# Reading a minibinder's interface with a putative amidotransferase

The surface that this binder covers on its target, a putative amidotransferase from Pseudomonadota, is made of largely hydrophobic strands, flanking helices and neighboring loops. The minibinder has 69 residues and three helices. All structures and binding outcomes here come from computation, not measurement.

Target sequence: MIKRAALTQRIDSLPSRAENRDTLDVRLAAMLWELGFLPIPLCSGVPSNGLAEYLCKLAPEAIVLSGGNDIGSAPARDALERAALEYSIGYSVPVLGICRGMQMLNHYQSGRLTPISGHVACRHAIITGDVLDLYLCGKEGITDRSDDVEKINCNPTVNSFHFLAIRETDLGDDMLPLAWSDDGTIEAVRHRSHHWVGIMWHPEHE

Starting binder sequence: MEKFSPLIKEMIREALKVVDDAAASGDFSSIAKEIKAVFKKYRPKMNAKEKKQHINALLMIHLNVEAEK

The predicted pose of the binder on its target:
């Protein structure tokens, strides 16, 4: 059964026309469609006092926080994404944060960002061990085969297009690491209790 | 457009059936084991390009599982 996936959009400013636009990479919507989701872009033009009602009326079954815009540079987008996370907490709706979206999950939990070099326009291996594969397969609490060492996907390579990173010491409250780059920066996270996963790479770009 | 191969699409379809069956029964107790078994079944058939798509496919199946819960 197709599931409603709300996704946030980048704000592109056109200052010569005094104009802001919601912009979505078409590859993200296409990927969600192929994977059993009805993609629904969230409009950043809904005023802050209407965001809770907007989300309740839409009733998304999953939320995707997309990339683009540094946190703080697009206040309407930041407000929408905070409201989406409040909705996620209140209705137990899963969230996938992509690149900036992972940074927003961490930021919402009072985490920090660290400027970094060498992570733009490249590919790098990520180090996962079993943690990421086991978590992504399902419930973490399945332990009758906890010493099964056969991995589904050993240390994949992923694209990288970010200037800001999350180090272990930058992780926000209840944010747990799932993957690392070789310099120790965090490439994937989950939340301890909320149904949140964040990744620093762009699966829609592959 | 992400370019999932026919083999990866077949794997995804099989994994989504596992998710749909769990949702219909309301029983997710075996979901991790069953999804792992699907991916393990297809892994030996994959070429190098397909193996790079593996983690992204798994990520999206996870989102589907969580959306059904």
């Amino acid at each position: 059964m197709i599931k409603r996936a709300a996704l946030t959009q980048r704000i592109d400013s056109l200052p010569s026309r005094a104009e802001n636009r919601d912009t979505l990479d078409v590859r993200l919507a296409a990927m969600l469609w192929e994977l059993g989701f009805l993609p629904i872009p969230l409009c950043s033009g809904v005023p802050s006092n209407g965001l809770a009602e907007y989300l309740c009326k839409l009733a998304p079954e999953a939320i995707v926080l997309s990339g683009g815009n540094d946190i703080g540079s697009a206040p309407a987008r930041d407000a929408l994404e905070r409201a989406a996370l409040e909705y996620s907490i209140g209705y137990s709706v899963p969230v996938l944060g992509i690149c900036r979206g992972m940074q927003m999950l961490n930021h919402y939990q009072s985490g920090r960002l660290t400027p970094i070099s060498g992570h733009v326009a490249c590919r790098h291996a990520i180090i996962t061990g079993d943690v990421l594969d086991l978590y992504l397969c399902g419930k973490e609490g399945i332990t009758d085969r906890s010493d099964d060492v056969e991995k589904i996907n050993c240390n994949p390579t992923v694209n990288s297009f970010h200037f800001l990173a999350i180090r272990e010491t930058d992780l926000g409250d209840d944010m747990l690491p799932l993957a690392w780059s070789d310099d120790g920066t965090i490439e994937a996270v989950r939340h301890r209790s909320h149904h949140w996963v964040g990744i620093m790479w762009h699966p829609e770009h592959e | 457009m992400e370019k999932f191969s026919p083999l990866i699409k077949e794997m995804i379809r099989e994994a989504l059936k596992v998710v749909d069956d769990a949702a219909a029964s309301g029983d997710f107790s075996s979901i991790a084991k069953e999804i792992k078994a699907v991916f393990k079944k297809y892994r030996p058939k994959m070429n190098a390009k397909e193996k790079k798509q593996h983690i992204n496919a798994l990520l999206m199946i996870h989102l589907n599982v969580e959306a059904e819960k």

Each trial makes replacements in the parent sequence, the best-ranked binder up to that point.

## 1. K3I

What happens when lysine in the binder's opening loop becomes isoleucine?

K3I ranks better and enters the parent sequence. The lysine only grazes target E206, whereas isoleucine rests against target R27, A30, M31 and E34, with a backbone hydrogen bond to E34. A nonpolar side chain probably suits the methionine, alanine and side-chain carbons of this helix.

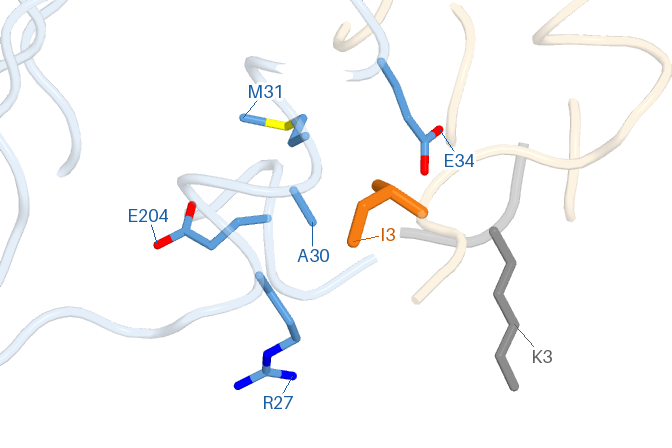
K3I beside target R27, A30, M31 and E34, with the old side chain gray, the new one orange and target residues blue. These views use one predicted model apiece and draw its polar contacts as dashes; only those that persist from model to model count as bonds in the text.

## 2. K52R and A67R

How do two arginines fare in the binder's third helix?

K52R with A67R scores far below the parent sequence. Binder position 52 stays near the like charge of target R123 but stops packing against it. Binder position 67 leaves target K3 for Y135 and H195, hydrogen-bonding to the Y135 backbone. Either replacement could be responsible.

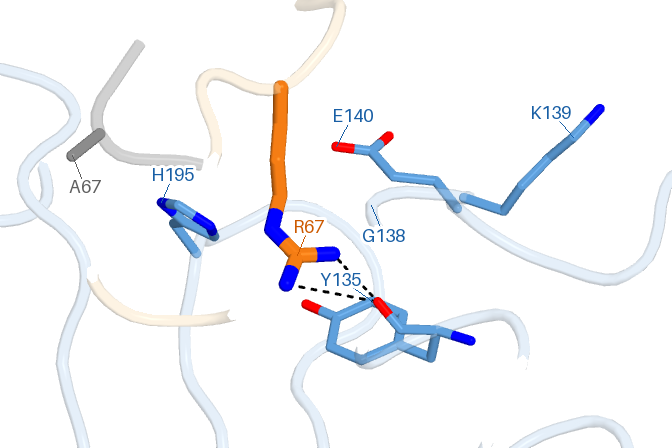
A67R near target Y135 and H195, with the old binder overlaid on the new pose.

## 3. I3F and I55H

What comes of exchanging two binder isoleucines for rings?

I3F with I55H is predicted to be tolerated, ranking about level, and is not kept. Phenylalanine preserves most of the loop's contacts, including the backbone bond to target E34. Histidine stays against target W201 while trading L132 for P156 and V158. Broadly preserved packing may explain the tie.

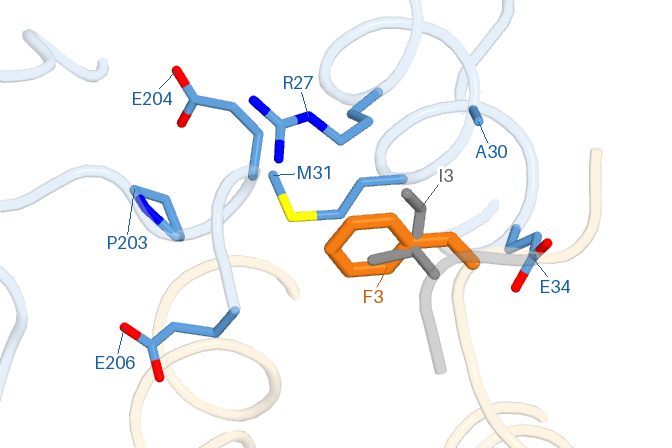
I3F beside target R27, A30, M31 and E204.

## 4. E2D and I55L

Do a shorter acid and a differently branched hydrophobe matter?

E2D with I55L ranks about the same, so the parent sequence stands. Either acid at binder position 2 puts negative charge near target E34. In the third helix, leucine keeps target W201 but loses L132, suggesting some latitude in shape here.

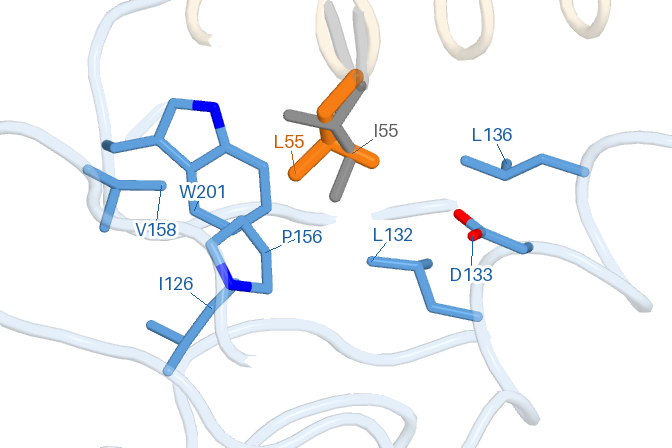
I55L with target L132, P156 and W201.

## 5. N56W and L63I

How does the third helix respond to tryptophan and isoleucine?

N56W with L63I is predicted to be severely damaging. Tryptophan gives up asparagine's hydrogen bond to target W201 and reaches a hydrophobic patch including L28, M31, L96 and I98. Isoleucine retains target F37 and P94 but loses A62 and L96. The binder shifts, perhaps to accommodate the large ring, though the two effects cannot be separated.

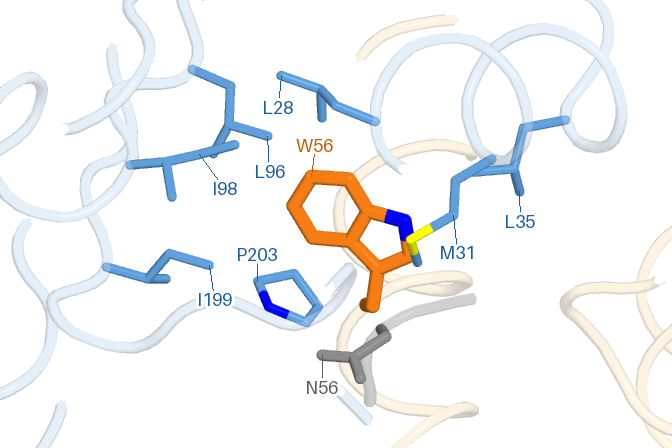
N56W among target L28, M31, L96, I98 and P203.

## 6. M60Y

What does tyrosine do in place of the third helix's methionine?

M60Y ranks worse. Tyrosine keeps methionine's contacts with target M31, L35 and L96 and adds L32, F37 and P203, while binder I55 loses target L132. This greasy patch may accept a flexible chain more readily than a rigid ring bearing a hydroxyl.

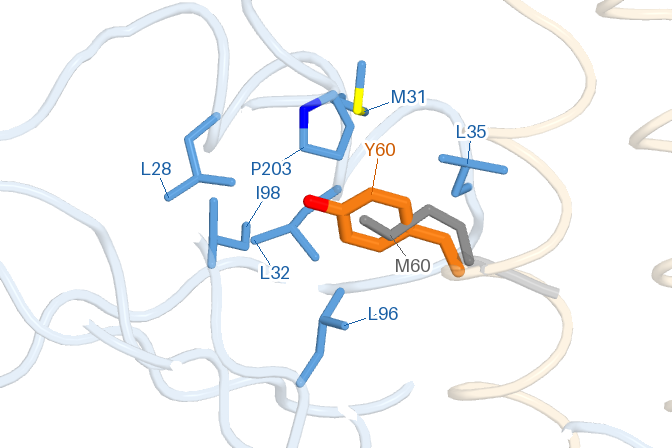
M60Y among target M31, L32, L35 and L96.

## 7. N64I and E68W

What if two polar residues near the binder's C-terminus turn hydrophobic?

Together, N64I and E68W score below the parent sequence. Asparagine's hydrogen bonds to target K3 and the L35 backbone disappear, as does glutamate's salt bridge to K3. Isoleucine instead lies against target L35 and F37, and tryptophan against M1 and K3. Two hydrophobic groups may be poor neighbors for that lysine, but neither is tested alone.

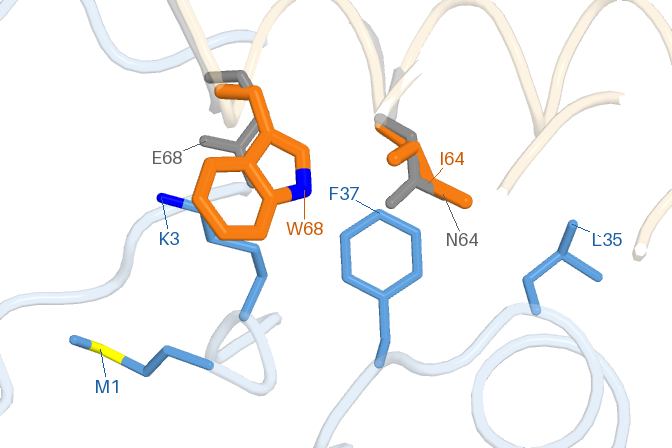
N64I and E68W with target M1, K3, L35 and F37.

## 8. L16F and I61V

What follows from enlarging a first-helix side chain and trimming a third-helix one?

L16F with I61V scores level with the parent sequence, which stays. Phenylalanine adds target F37 to leucine's contact with L35, while valine loses isoleucine's faint touch on L35. Elsewhere, binder K9 gains a salt bridge to target E34 and some packing is lost, so the changes may cancel.

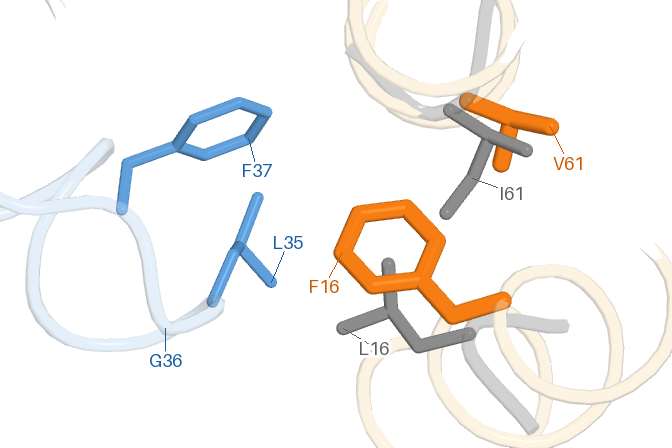
L16F and I61V near target L35, G36 and F37.

## 9. E2Y and N64Y

How does a tyrosine near each end of the binder fare?

E2Y with N64Y is predicted to be tolerated, without gain, and is not carried forward. Binder position 2 sheds its like charge near target E34. Binder Y64 still lies against target K3 and F37, but without asparagine's hydrogen bonds. Those bonds may be dispensable, or reduced repulsion may offset their loss.

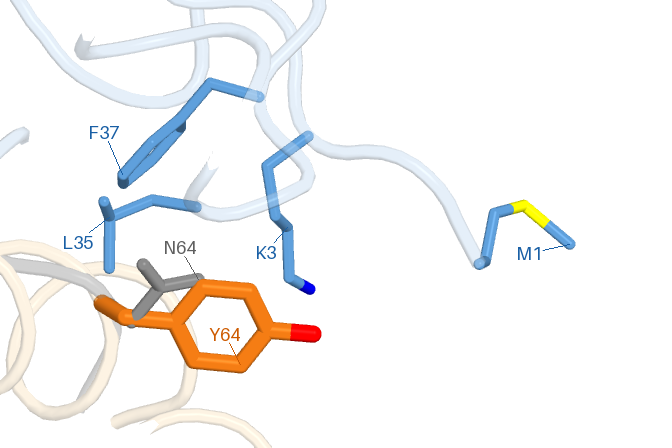
N64Y beside target K3, L35 and F37.

## 10. I3N and A67V

What is the effect of asparagine in the opening loop and valine in the third helix?

I3N with A67V ranks far worse. The variant cannot be placed reliably, so its contacts are unknown. In the parent sequence, I3 covers the target helix around M31 and A67 touches target K3. Losing the loop's hydrophobic contact is a plausible cause, though valine, which favors helices less than alanine, may contribute.

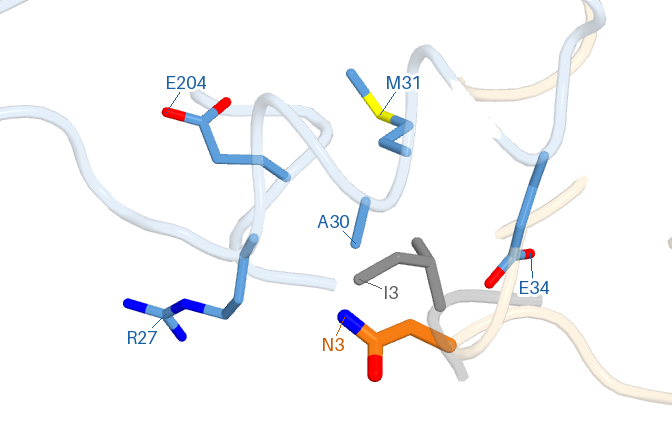
I3N overlaid on the parent sequence's pose, near target R27, A30, M31 and E34.

## 11. A32L and L63Q

What happens when the second helix gains a leucine and the third loses one?

A32L with L63Q is predicted to be damaging, and the binder moves. Binder position 32 exchanges packing and a backbone hydrogen bond with target C137 for contact with L136. Glutamine keeps target L96 and bonds to the V95 backbone, but loses F37, A62 and P94. The new bond may not repay the lost nonpolar packing.

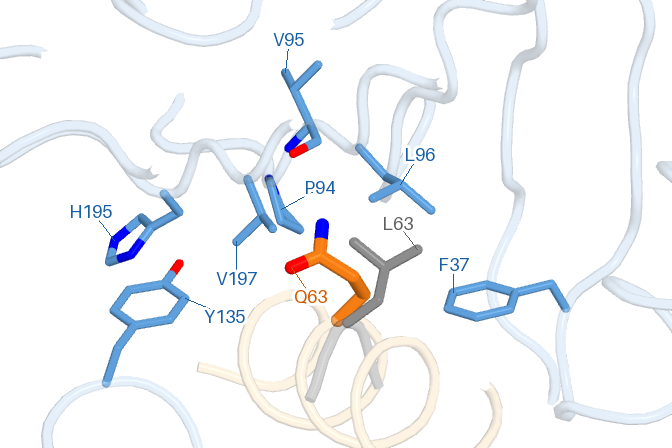
L63Q with target F37, P94, V95 and L96.

## 12. K36N and E68S

How do smaller, neutral residues compare with two charged ones?

K36N with E68S scores above the parent sequence, and both are kept. In the second helix, lysine skims target L134 and C137, and asparagine only C137. Serine gives up glutamate's salt bridge and just brushes target K3. These contacts do not explain the gain.

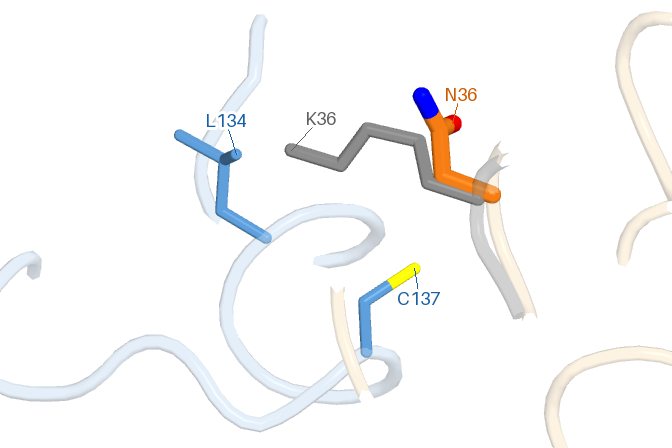
K36N near target L134 and C137.

## 13. L16G and L63S

What results when two binder leucines become glycine and serine?

L16G with L63S ranks far worse. Glycine loses the contact with target L35. Serine leaves the pocket of target F37, A62, P94 and L96, scarcely reaching V197, and the binder shifts. Lost hydrophobic packing is a likely cause, and glycine may also loosen the first helix.

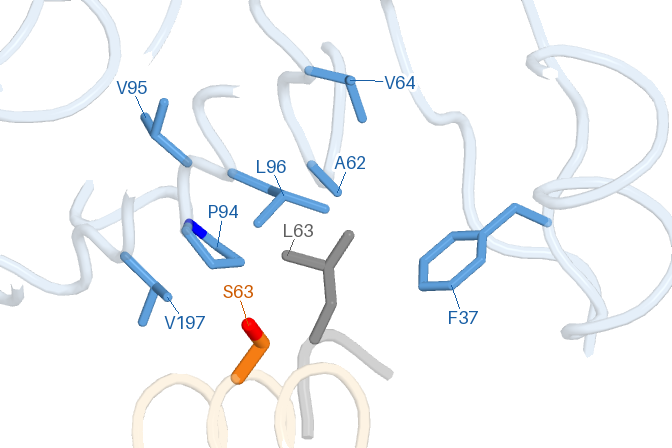
L63S with target F37, A62, P94, L96 and V197.

## 14. V19I and L59P

What do isoleucine in the first helix and proline in the third bring?

V19I with L59P is predicted to be advantageous, and both join the parent sequence. Binder position 19 has no consistent target contact before or after. Proline keeps leucine's contacts with target L96 and I199 but drops L136. As the binder resettles, its N56 hydrogen-bonds to target E206, its H62 and L63 reach target V197 and V95 respectively, and its I3 releases target E34. Proline usually strains a helix, yet may permit a better seating here. An internal effect of V19I is also possible.

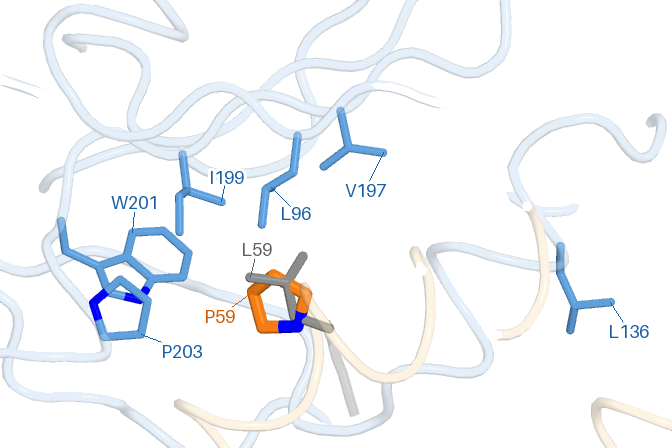
L59P among target L96, L136, V197 and I199.

## 15. P59E and L63R

How do opposite charges one turn apart in the third helix fare?

P59E with L63R scores far below the parent sequence, and no dependable placement emerges. The original proline meets target L96 and I199, and the leucine meets F37, A62, P94, V95 and L96. Burying charges against this nonpolar surface is probably costly.

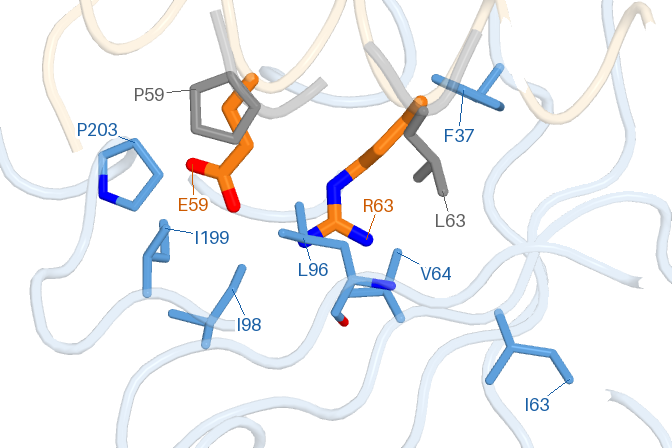
P59E and L63R overlaid on the parent sequence's pose, near target F37, L96 and I199.

## What this target wants from a binder

The best design comes from trial 14. Carrying K3I, V19I, K36N, L59P and E68S, it ranks far better than the start and has a confidently predicted interface.

Final binder sequence: MEIFSPLIKEMIREALKVIDDAAASGDFSSIAKEINAVFKKYRPKMNAKEKKQHINALPMIHLNVEASK

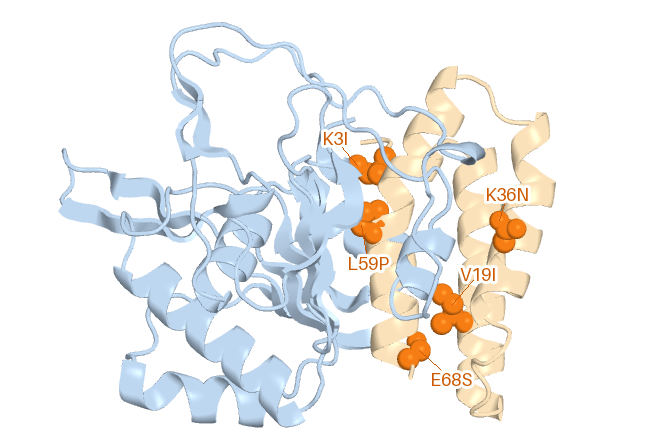
The final complex, with the target pale blue, the binder pale orange and side chains that differ from the start as orange spheres.

The predictions favor a nonpolar center on the binder's third helix: P59 against target L96 and I199, flexible M60 against target M31, L32 and L35, and L63 in the pocket by target F37 and P94. Every variant replacing L63 ranks worse, although each carries a second replacement. They also favor a hydrophobic residue at binder position 3, which joins binder F4, I12 and L16 in covering the target helix from R27 to L35.

Around this center, the favored design is polar. Binder D20, N64 and S68 engage target K3, while binder R43, N56 and E66 pair with target E150, E206 and H195 respectively. Small neutral residues at binder positions 36 and 68 are favored as a pair, and positions 2 and 55 accept some variety.

The predictions disfavor tyrosine at binder position 60 and, on the evidence of paired replacements, polar or charged residues in the nonpolar center, tryptophan at 56, larger residues at 67, glycine at 16, and hydrophobic residues at both 64 and 68.